Reshaping a helical minibinder against RuvC

The surface this binder covers is made mostly of helices, with a strand and short loops along its edge, and it mixes nonpolar side chains with polar and charged ones. It belongs to RuvC, the bacterial endonuclease that resolves Holliday junctions.

The target sequence is MNTVTVIGIDPGSRVTGWGVVRERSGVLELVACGDIRAGTGDFPERLAGIYHELCGVLDRWKPEEAAVEQVFTSKNVSSALKLGQARGVAIAACASRALRINGYAPTLVKKSLVGNGRADKSQVAFMVGQMLGYSTDNWAPDTTDALGMAICHLTLRRYRHLQEQHERVRPAVRRGA

The starting binder, 63 residues long, is GLIEMIKEYIEIVERFIQINLELFEEAGHEPTDEELNDFLIALYQFADTVLKRLIREYRRAQQ

The predicted pose of the binder on its target:
Amino acid sequence: MNTVTVIGIDPGSRVTGWGVVRERSGVLELVACGDIRAGTGDFPERLAGIYHELCGVLDRWKPEEAAVEQVFTSKNVSSALKLGQARGVAIAACASRALRINGYAPTLVKKSLVGNGRADKSQVAFMVGQMLGYSTDNWAPDTTDALGMAICHLTLRRYRHLQEQHERVRPAVRRGA
Amino acid sequence: GLIEMIKEYIEIVERFIQINLELFEEAGHEPTDEELNDFLIALYQFADTVLKRLIREYRRAQQ
């Protein structure tokens, strides 16, 4: 019986969403979720605040793997740089605790959860809520996005495992129970 | 009970399908093989995950 706990992280310079999801025998369980609001300080102080709060989350819930949103380069260089720095802080927090880290593009998350990369946030929220058994009405959008990333990671983790087994020579013998 | 759980499951999956039908209509063209494959994989994943959740909830309610 295999159990894995994953944190999804939606990095942002003002708000960072996070969600911890456990999978046991294909059943998803919400462990914890929330958002980190960076306050009103200057950018280095906001990054430090995000780092410290995220470390607290990691220490409390002790996930084994992290799913972090992949940063896209945009025409707004300043916004892309700040988002990359926020992502770097999230990665540093996870790496310092030896978590296995994977990045996921927003369109891949949407394809995994909804079946269509053009899905809007309310459609994603519906899927996340139904898969976990919770209303998403009281969660920040960044929290819901982070949970979606965690769920996407769990889905793709299974495919990755199956691919590794498939690349080994196919076993010819079935064993009885 | 069990019948109520099955009705809930059907409603949830129907809404998943409705959302995707709307997205296909917004695209304004016939779905490509890739788009259909993406939809079918996601449908399977969603339906399986939701069903397992509902079964667990039903079993807990029986205790």

All structures and binding outcomes here come from computer prediction, and none has been measured.

The binder meets RuvC with two helices. On the first, I12, R15, F16, I19, N20 and L23 face the target between V114 and Q130. On the second, F46, T49, V50 and R53 gather around target Q130 and M131, while Q45 reaches target T155 and R56 reaches target V27. Each step applies a few swaps to the working design, the best so far, and is compared with it. Swaps are carried forward only when they improve on it.

We begin with L23A and K52L, a variant predicted to associate with RuvC far less readily than the starting design. Binder L23 normally rests against target N116 and Q123, and alanine is probably too short to do the same. Leucine at 52 removes a positive charge near target R158, which might seem helpful. The variant cannot be placed reliably on the target, however, so we cannot separate the two effects.

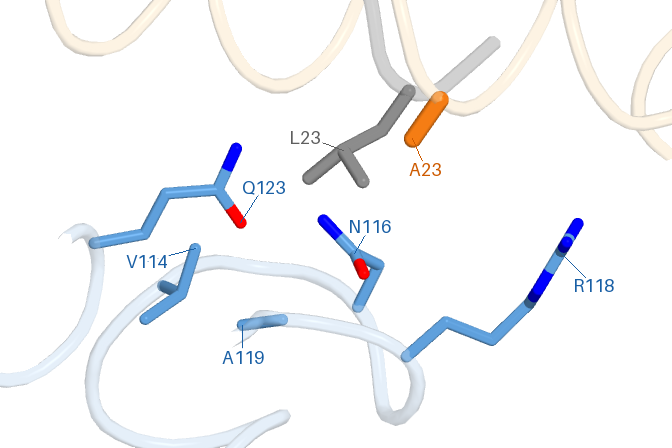
L23A beside target N116, A119 and Q123, with the old side chain gray, the new one orange and target residues blue. The close-ups each come from a single predicted structure, whose polar contacts are dashed; only those that persist from model to model count as bonds in the text.

Next come N20M, L23S and A42L, and predicted affinity is much lower. Methionine cannot make the hydrogen bond that binder N20 offers the backbone of target V114, and serine shortens position 23. Leucine adds bulk where binder A42 grazes target S112 and V114. Any of these could be responsible, and no dependable binding arrangement emerges to tell us which.

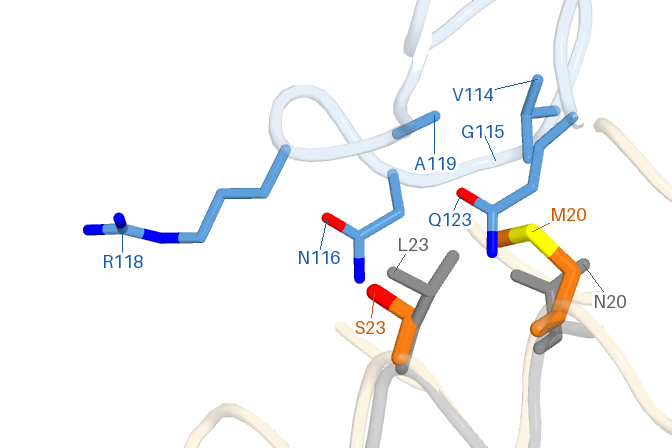
L23S and N20M, laid onto the earlier design's pose, near target V114, N116 and Q123.

With R15E and F16T, the complex is expected to be far looser. Binder R15 lies against target F126, and F16 covers target V114 and M127. The swaps reverse a charge beside an aromatic ring and take a large side chain off a nonpolar patch. Both are plausible costs, though the variant's position on RuvC is too uncertain to check.

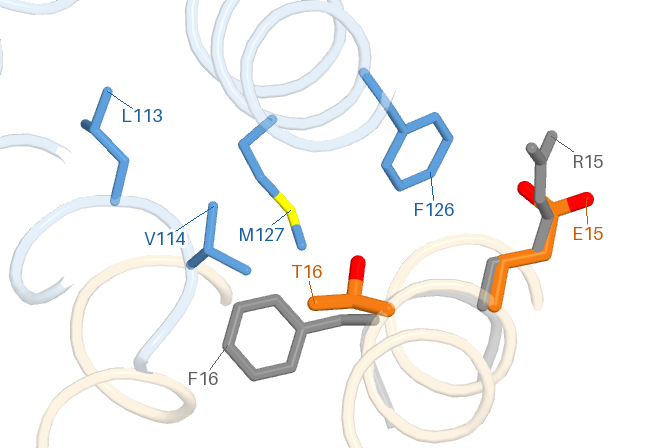
F16T and R15E, laid onto the earlier design's pose, near target V114, F126 and M127.

The next step combines N20Y, E35D and D38M, which the model says greatly impair recognition of the target. Binder Y20 only brushes target V114 and G115, without the asparagine's backbone hydrogen bond. M38 gains contact with target K111, while D35 gives up a faint touch on target G115. The missing hydrogen bond is a reasonable suspect, since a small amide can approach a backbone where a ring may not fit.

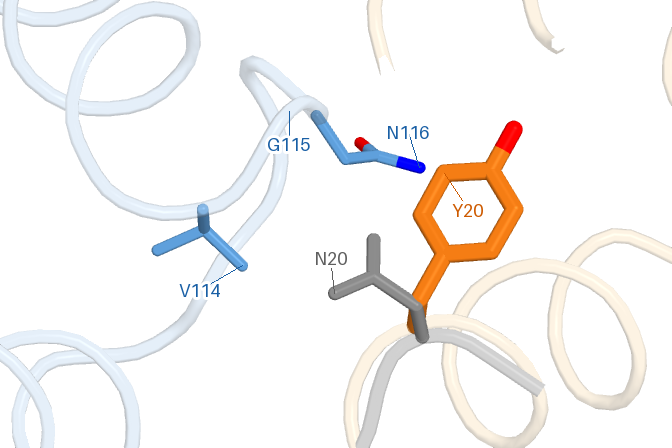
N20Y beside target V114, G115 and N116.

In the presence of E4D, H29K and T49Y, predicted binding is enhanced. Binder positions 4 and 29 make no lasting contact before or after. Y49 keeps the threonine's contacts with target L28 and M131, extends to target T155 and hydrogen-bonds to target E23. Binder D48 also gains a salt bridge to target R158. The tyrosine's longer reach is the likeliest explanation, and all three swaps enter the working design.

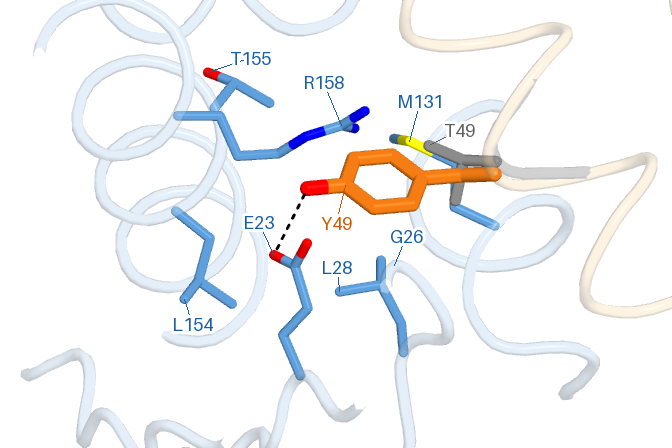
T49Y among target E23, L28, M131 and T155.

A binder carrying L23M and D38Y is predicted to associate less readily than this working design. Binder L23 touches target N116, A119 and Q123, but methionine keeps only N116. Nearby, binder I19 loses target F126 and M127. Y38 settles against target K111, which apparently does not make up for the thinner packing along the first helix.

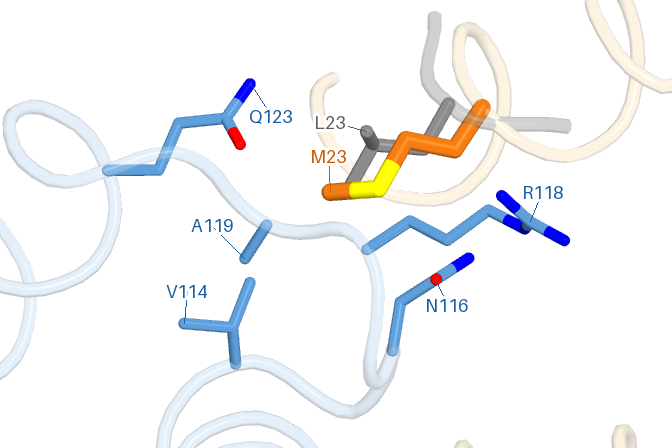
L23M near target N116, A119 and Q123.

For L23H with Q45D, computed affinity is far lower, and no trustworthy placement is found. Histidine puts a polar ring where binder L23 fits against target N116, A119 and Q123. Aspartate replaces a glutamine that only skims target T155 and R158. An acid near that arginine looks attractive on paper, but it does not rescue this pair.

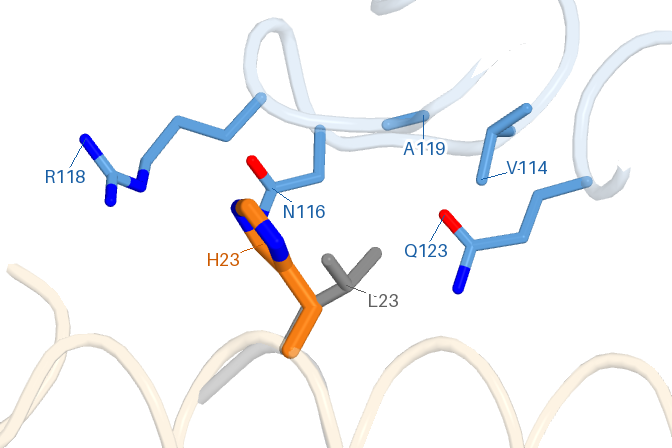
L23H, laid onto the earlier design's pose, near target N116, A119 and Q123.

Taken together, I19R, L23A and F39R give a complex predicted to be much looser. Binder I19 normally sits against target Q123, F126 and M127, a largely nonpolar setting that probably suits arginine poorly. Position 23 is shortened again, and a second arginine replaces binder F39 near target G115. The variant's placement is unreliable, so these explanations rest on the old contacts alone.

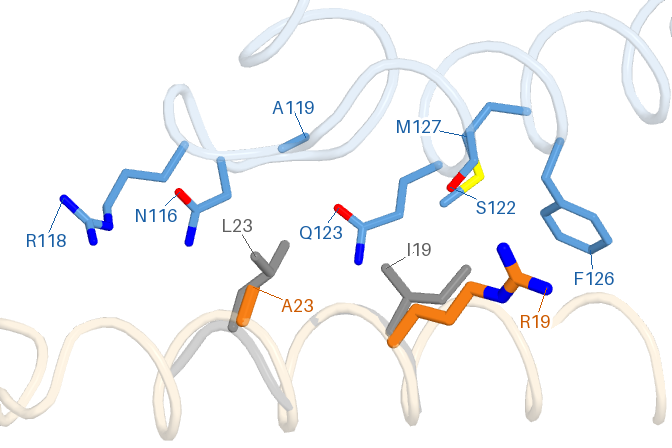
L23A and I19R, laid onto the earlier design's pose, near target Q123, F126 and M127.

Now take E30P and E35D, which according to the model enhance recognition. Binder position 30, in the connecting loop, stays clear of the target, and position 35 grazes target G115 as before. Binder D48 loses its salt bridge to target R158, while binder K52 no longer sits near that like charge. These contacts do not explain the gain, although proline may stiffen the loop. Both swaps join the working design.

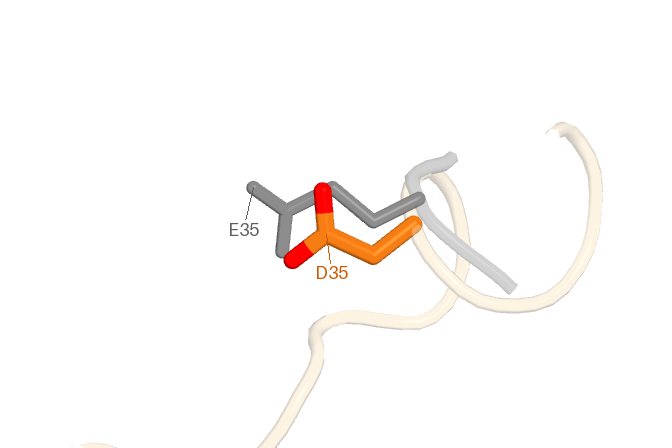
E35D, with no target residue close enough to be drawn.

With A27G, F46E and Y49I, modelled binding is sharply diminished. Binder E46 still reaches target M127 and M131 and adds L113, but it loses Q130 and puts a charge against nonpolar side chains. I49 retains target L28 and M131 while giving up E23 and T155. Binder position 27 hardly meets the target either way. Salt bridges appear from binder D38 to target K111 and binder R56 to target E29, yet seem a poor exchange for two aromatic rings.

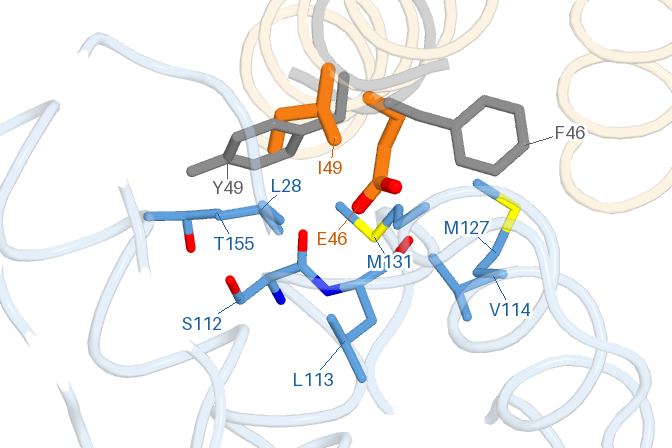
Y49I and F46E near target L28, M127, M131 and T155.

The variant with V50L and R53N is expected to associate far less readily. Binder R53 hydrogen-bonds to both the side chain and the backbone of target Q130 and lies along target L132 and G133. The shorter asparagine does none of this. L50, though larger than valine, loses target M131 and scarcely reaches Q130. Binder Y49 trades its bond to target E23 for bonds to the target backbone, apparently without offsetting these losses.

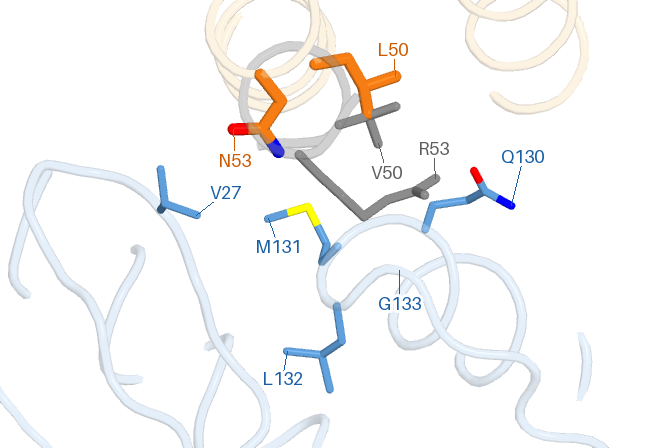
R53N and V50L near target V27, Q130, M131 and G133.

Combining L23E, V50R and R56A gives lower predicted affinity. Binder E23 forms a salt bridge with target R118 but leaves target A119 and Q123. R50 hydrogen-bonds to target Q130 but leaves M131, and A56 cannot bond to the backbone of target L28. Binder I19 also loses packing, and binder R53 its backbone bond. New polar contacts, it seems, need not repay the fit they displace.

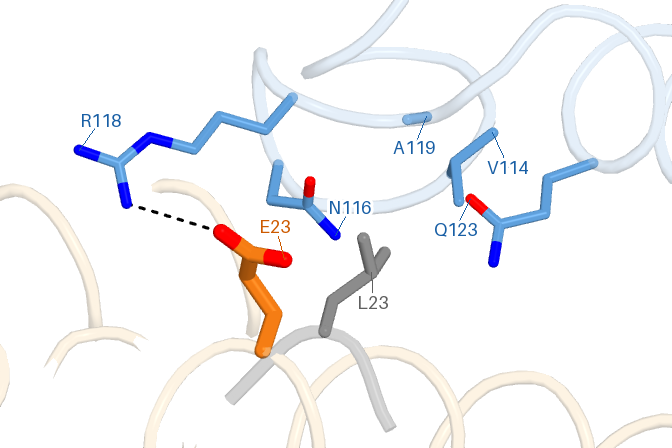
L23E near target N116, R118, A119 and Q123.

With R15K and N37K, predicted binding is about indistinguishable from that of the working design. Binder K15 lies on target F126 just as arginine does, and position 37 stays off the interface. A long, positively charged side chain of either kind appears to serve at 15. Neither swap is kept.

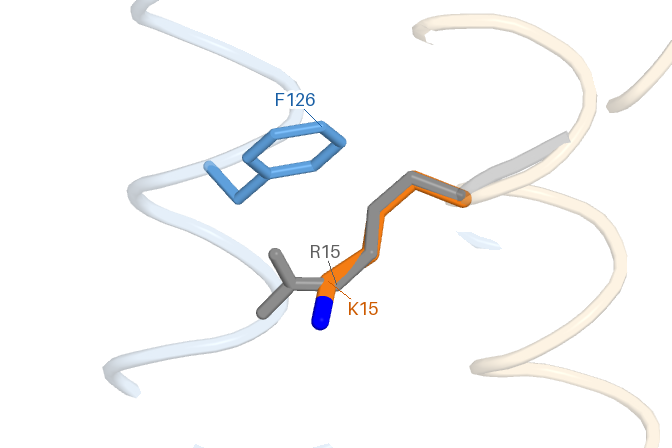
R15K beside target F126.

The model has Y49H with K52P strongly impairing recognition. Binder H49 keeps target L28 and M131 and hydrogen-bonds to T155, but loses target E23. Position 52 has little contact to lose, yet proline within a helix lacks the backbone hydrogen needed to bond to the preceding turn. Binder R56 lets go of the backbone of target L28, which would fit a disturbed helix, though the histidine may share the blame.

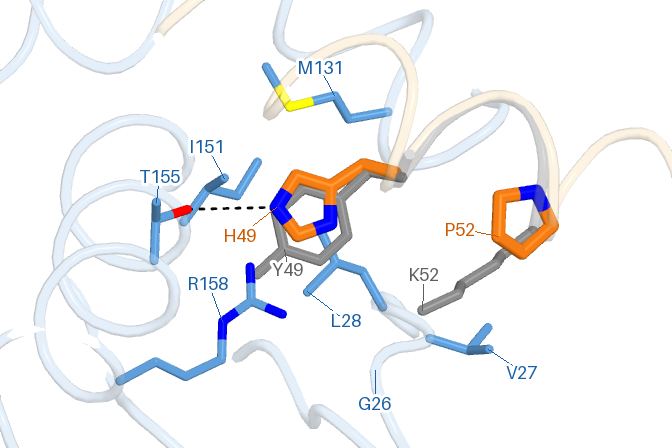
Y49H and K52P near target V27, L28, M131 and T155.

When I12Y and R53H are present, computed binding is greatly diminished. Binder Y12 adds a hydrogen bond to target Q130, but H53 loses the arginine's bonds to that residue and touches only target G133. Binder V50 also slips off target M131, and binder R56 loses its backbone bond. Bonding to the glutamine from position 12 does not seem to replace holding it from 53.

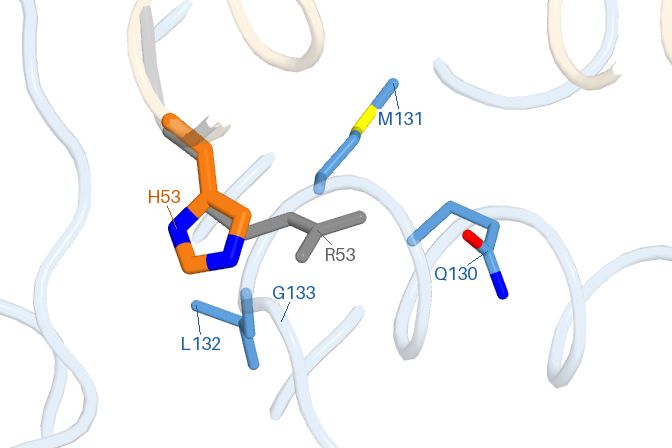
R53H near target Q130, L132 and G133.

Pairing R15K with Y49R gives a binder predicted to associate about as readily as the working design. Binder K15 again rests on target F126. R49 still covers target L28 and M131, forms a salt bridge with target E23, and hydrogen-bonds to target T155 and the backbone of G26. This suggests that position 49 needs length and a polar tip more than a ring as such. The working design is unchanged.

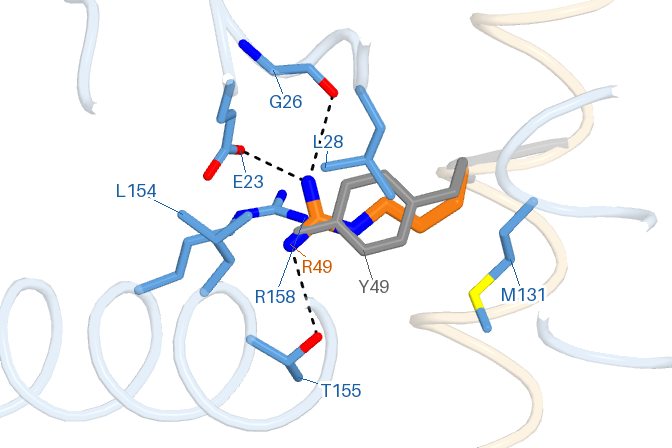
Y49R among target E23, G26, L28, M131 and T155.

For E14K with Q45F, predicted affinity is higher. Binder position 14 makes no lasting contact. Where glutamine meets only target T155, F45 spreads across T155, R158, Y159 and L162. Binder Y49 shifts its hydrogen bond from target E23 to T155, and salt bridges form from binder D38 to target K111 and binder D48 to target R158. The ring's wider coverage of this target helix probably drives the gain, and both swaps are carried forward.

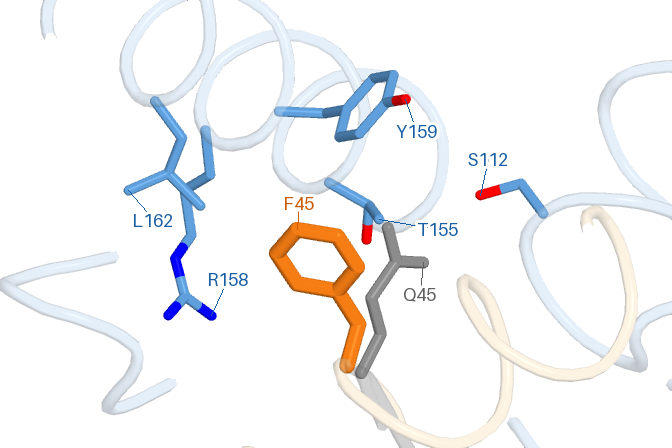
Q45F beside target T155, R158, Y159 and L162.

Applying I12K, Y49S and K52T yields a complex expected to be far looser. Binder S49 keeps only target M131, losing G26, L28, R158 and the bond to T155. In the working design, binder K52 now bonds to the backbone of target S25 and lies along G26 and V27, which threonine hardly reaches. K12 bonds to target Q130 while binder R53 loses a bond there. The shortened side chains probably leave this edge poorly filled.

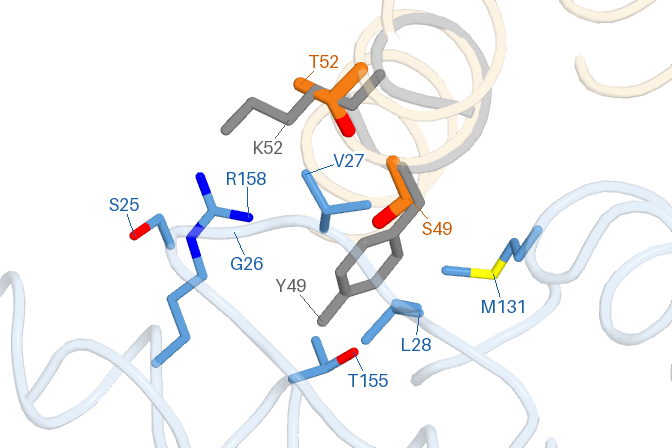
Y49S and K52T near target S25, G26, L28, M131 and T155.

K52I with R53F impairs recognition, as the model sees it. Binder I52 keeps target G26 and V27 and removes the like charge near target R158, but cannot bond to target S25. F53 touches only target G133, with no bonds to Q130, and binder R56 again loses its backbone bond. Nonpolar side chains seem ill suited to these exposed hydrogen-bonding groups.

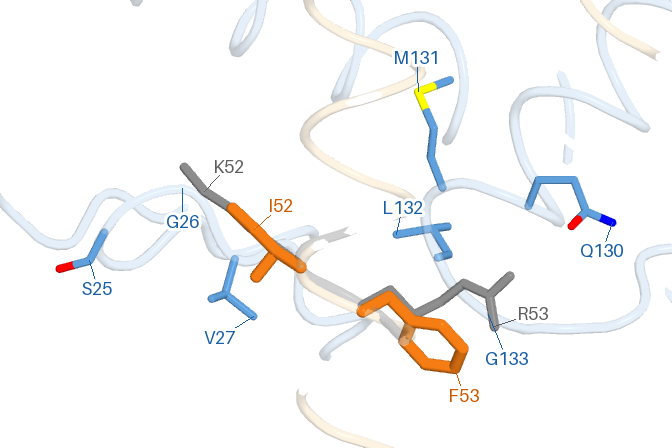
K52I and R53F near target S25, V27, Q130 and G133.

The best design overall carries E4D, E14K, H29K, E30P, E35D, Q45F and T49Y. It is predicted to bind far better than the start, with a confidently modelled interface.

Its sequence is GLIDMIKEYIEIVKRFIQINLELFEEAGKPPTDEDLNDFLIALYFFADYVLKRLIREYRRAQQ

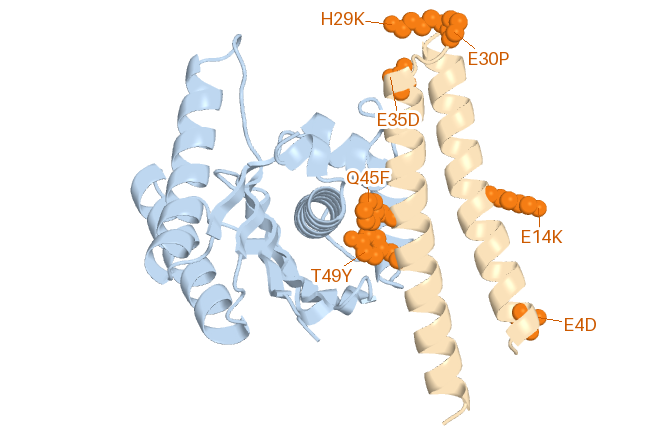
The whole final complex, with the target pale blue, the binder pale orange and side chains that differ from the start as orange spheres.

What does RuvC want here? The predictions favor nonpolar side chains at binder 16, 19, 46 and 50 over the patch formed by target V114, F126, M127 and M131. They favor leucine at binder 23, where every replacement belongs to a poorer variant, and asparagine at 20 for the backbone of target V114. Arginine and lysine both suit binder 15.

On the second helix, they favor phenylalanine at 45, between target T155 and L162, and a long side chain with a polar tip, tyrosine or arginine, at 49. They also favor R53 to hold target Q130, with K52 and R56 reaching the backbone around target S25 and L28. They weigh against charges in the nonpolar patch, shorter side chains at 23, 49 or 53, proline within the helix, and salt bridges gained at the expense of packing. Because the swaps come in groups, each of these preferences remains an inference.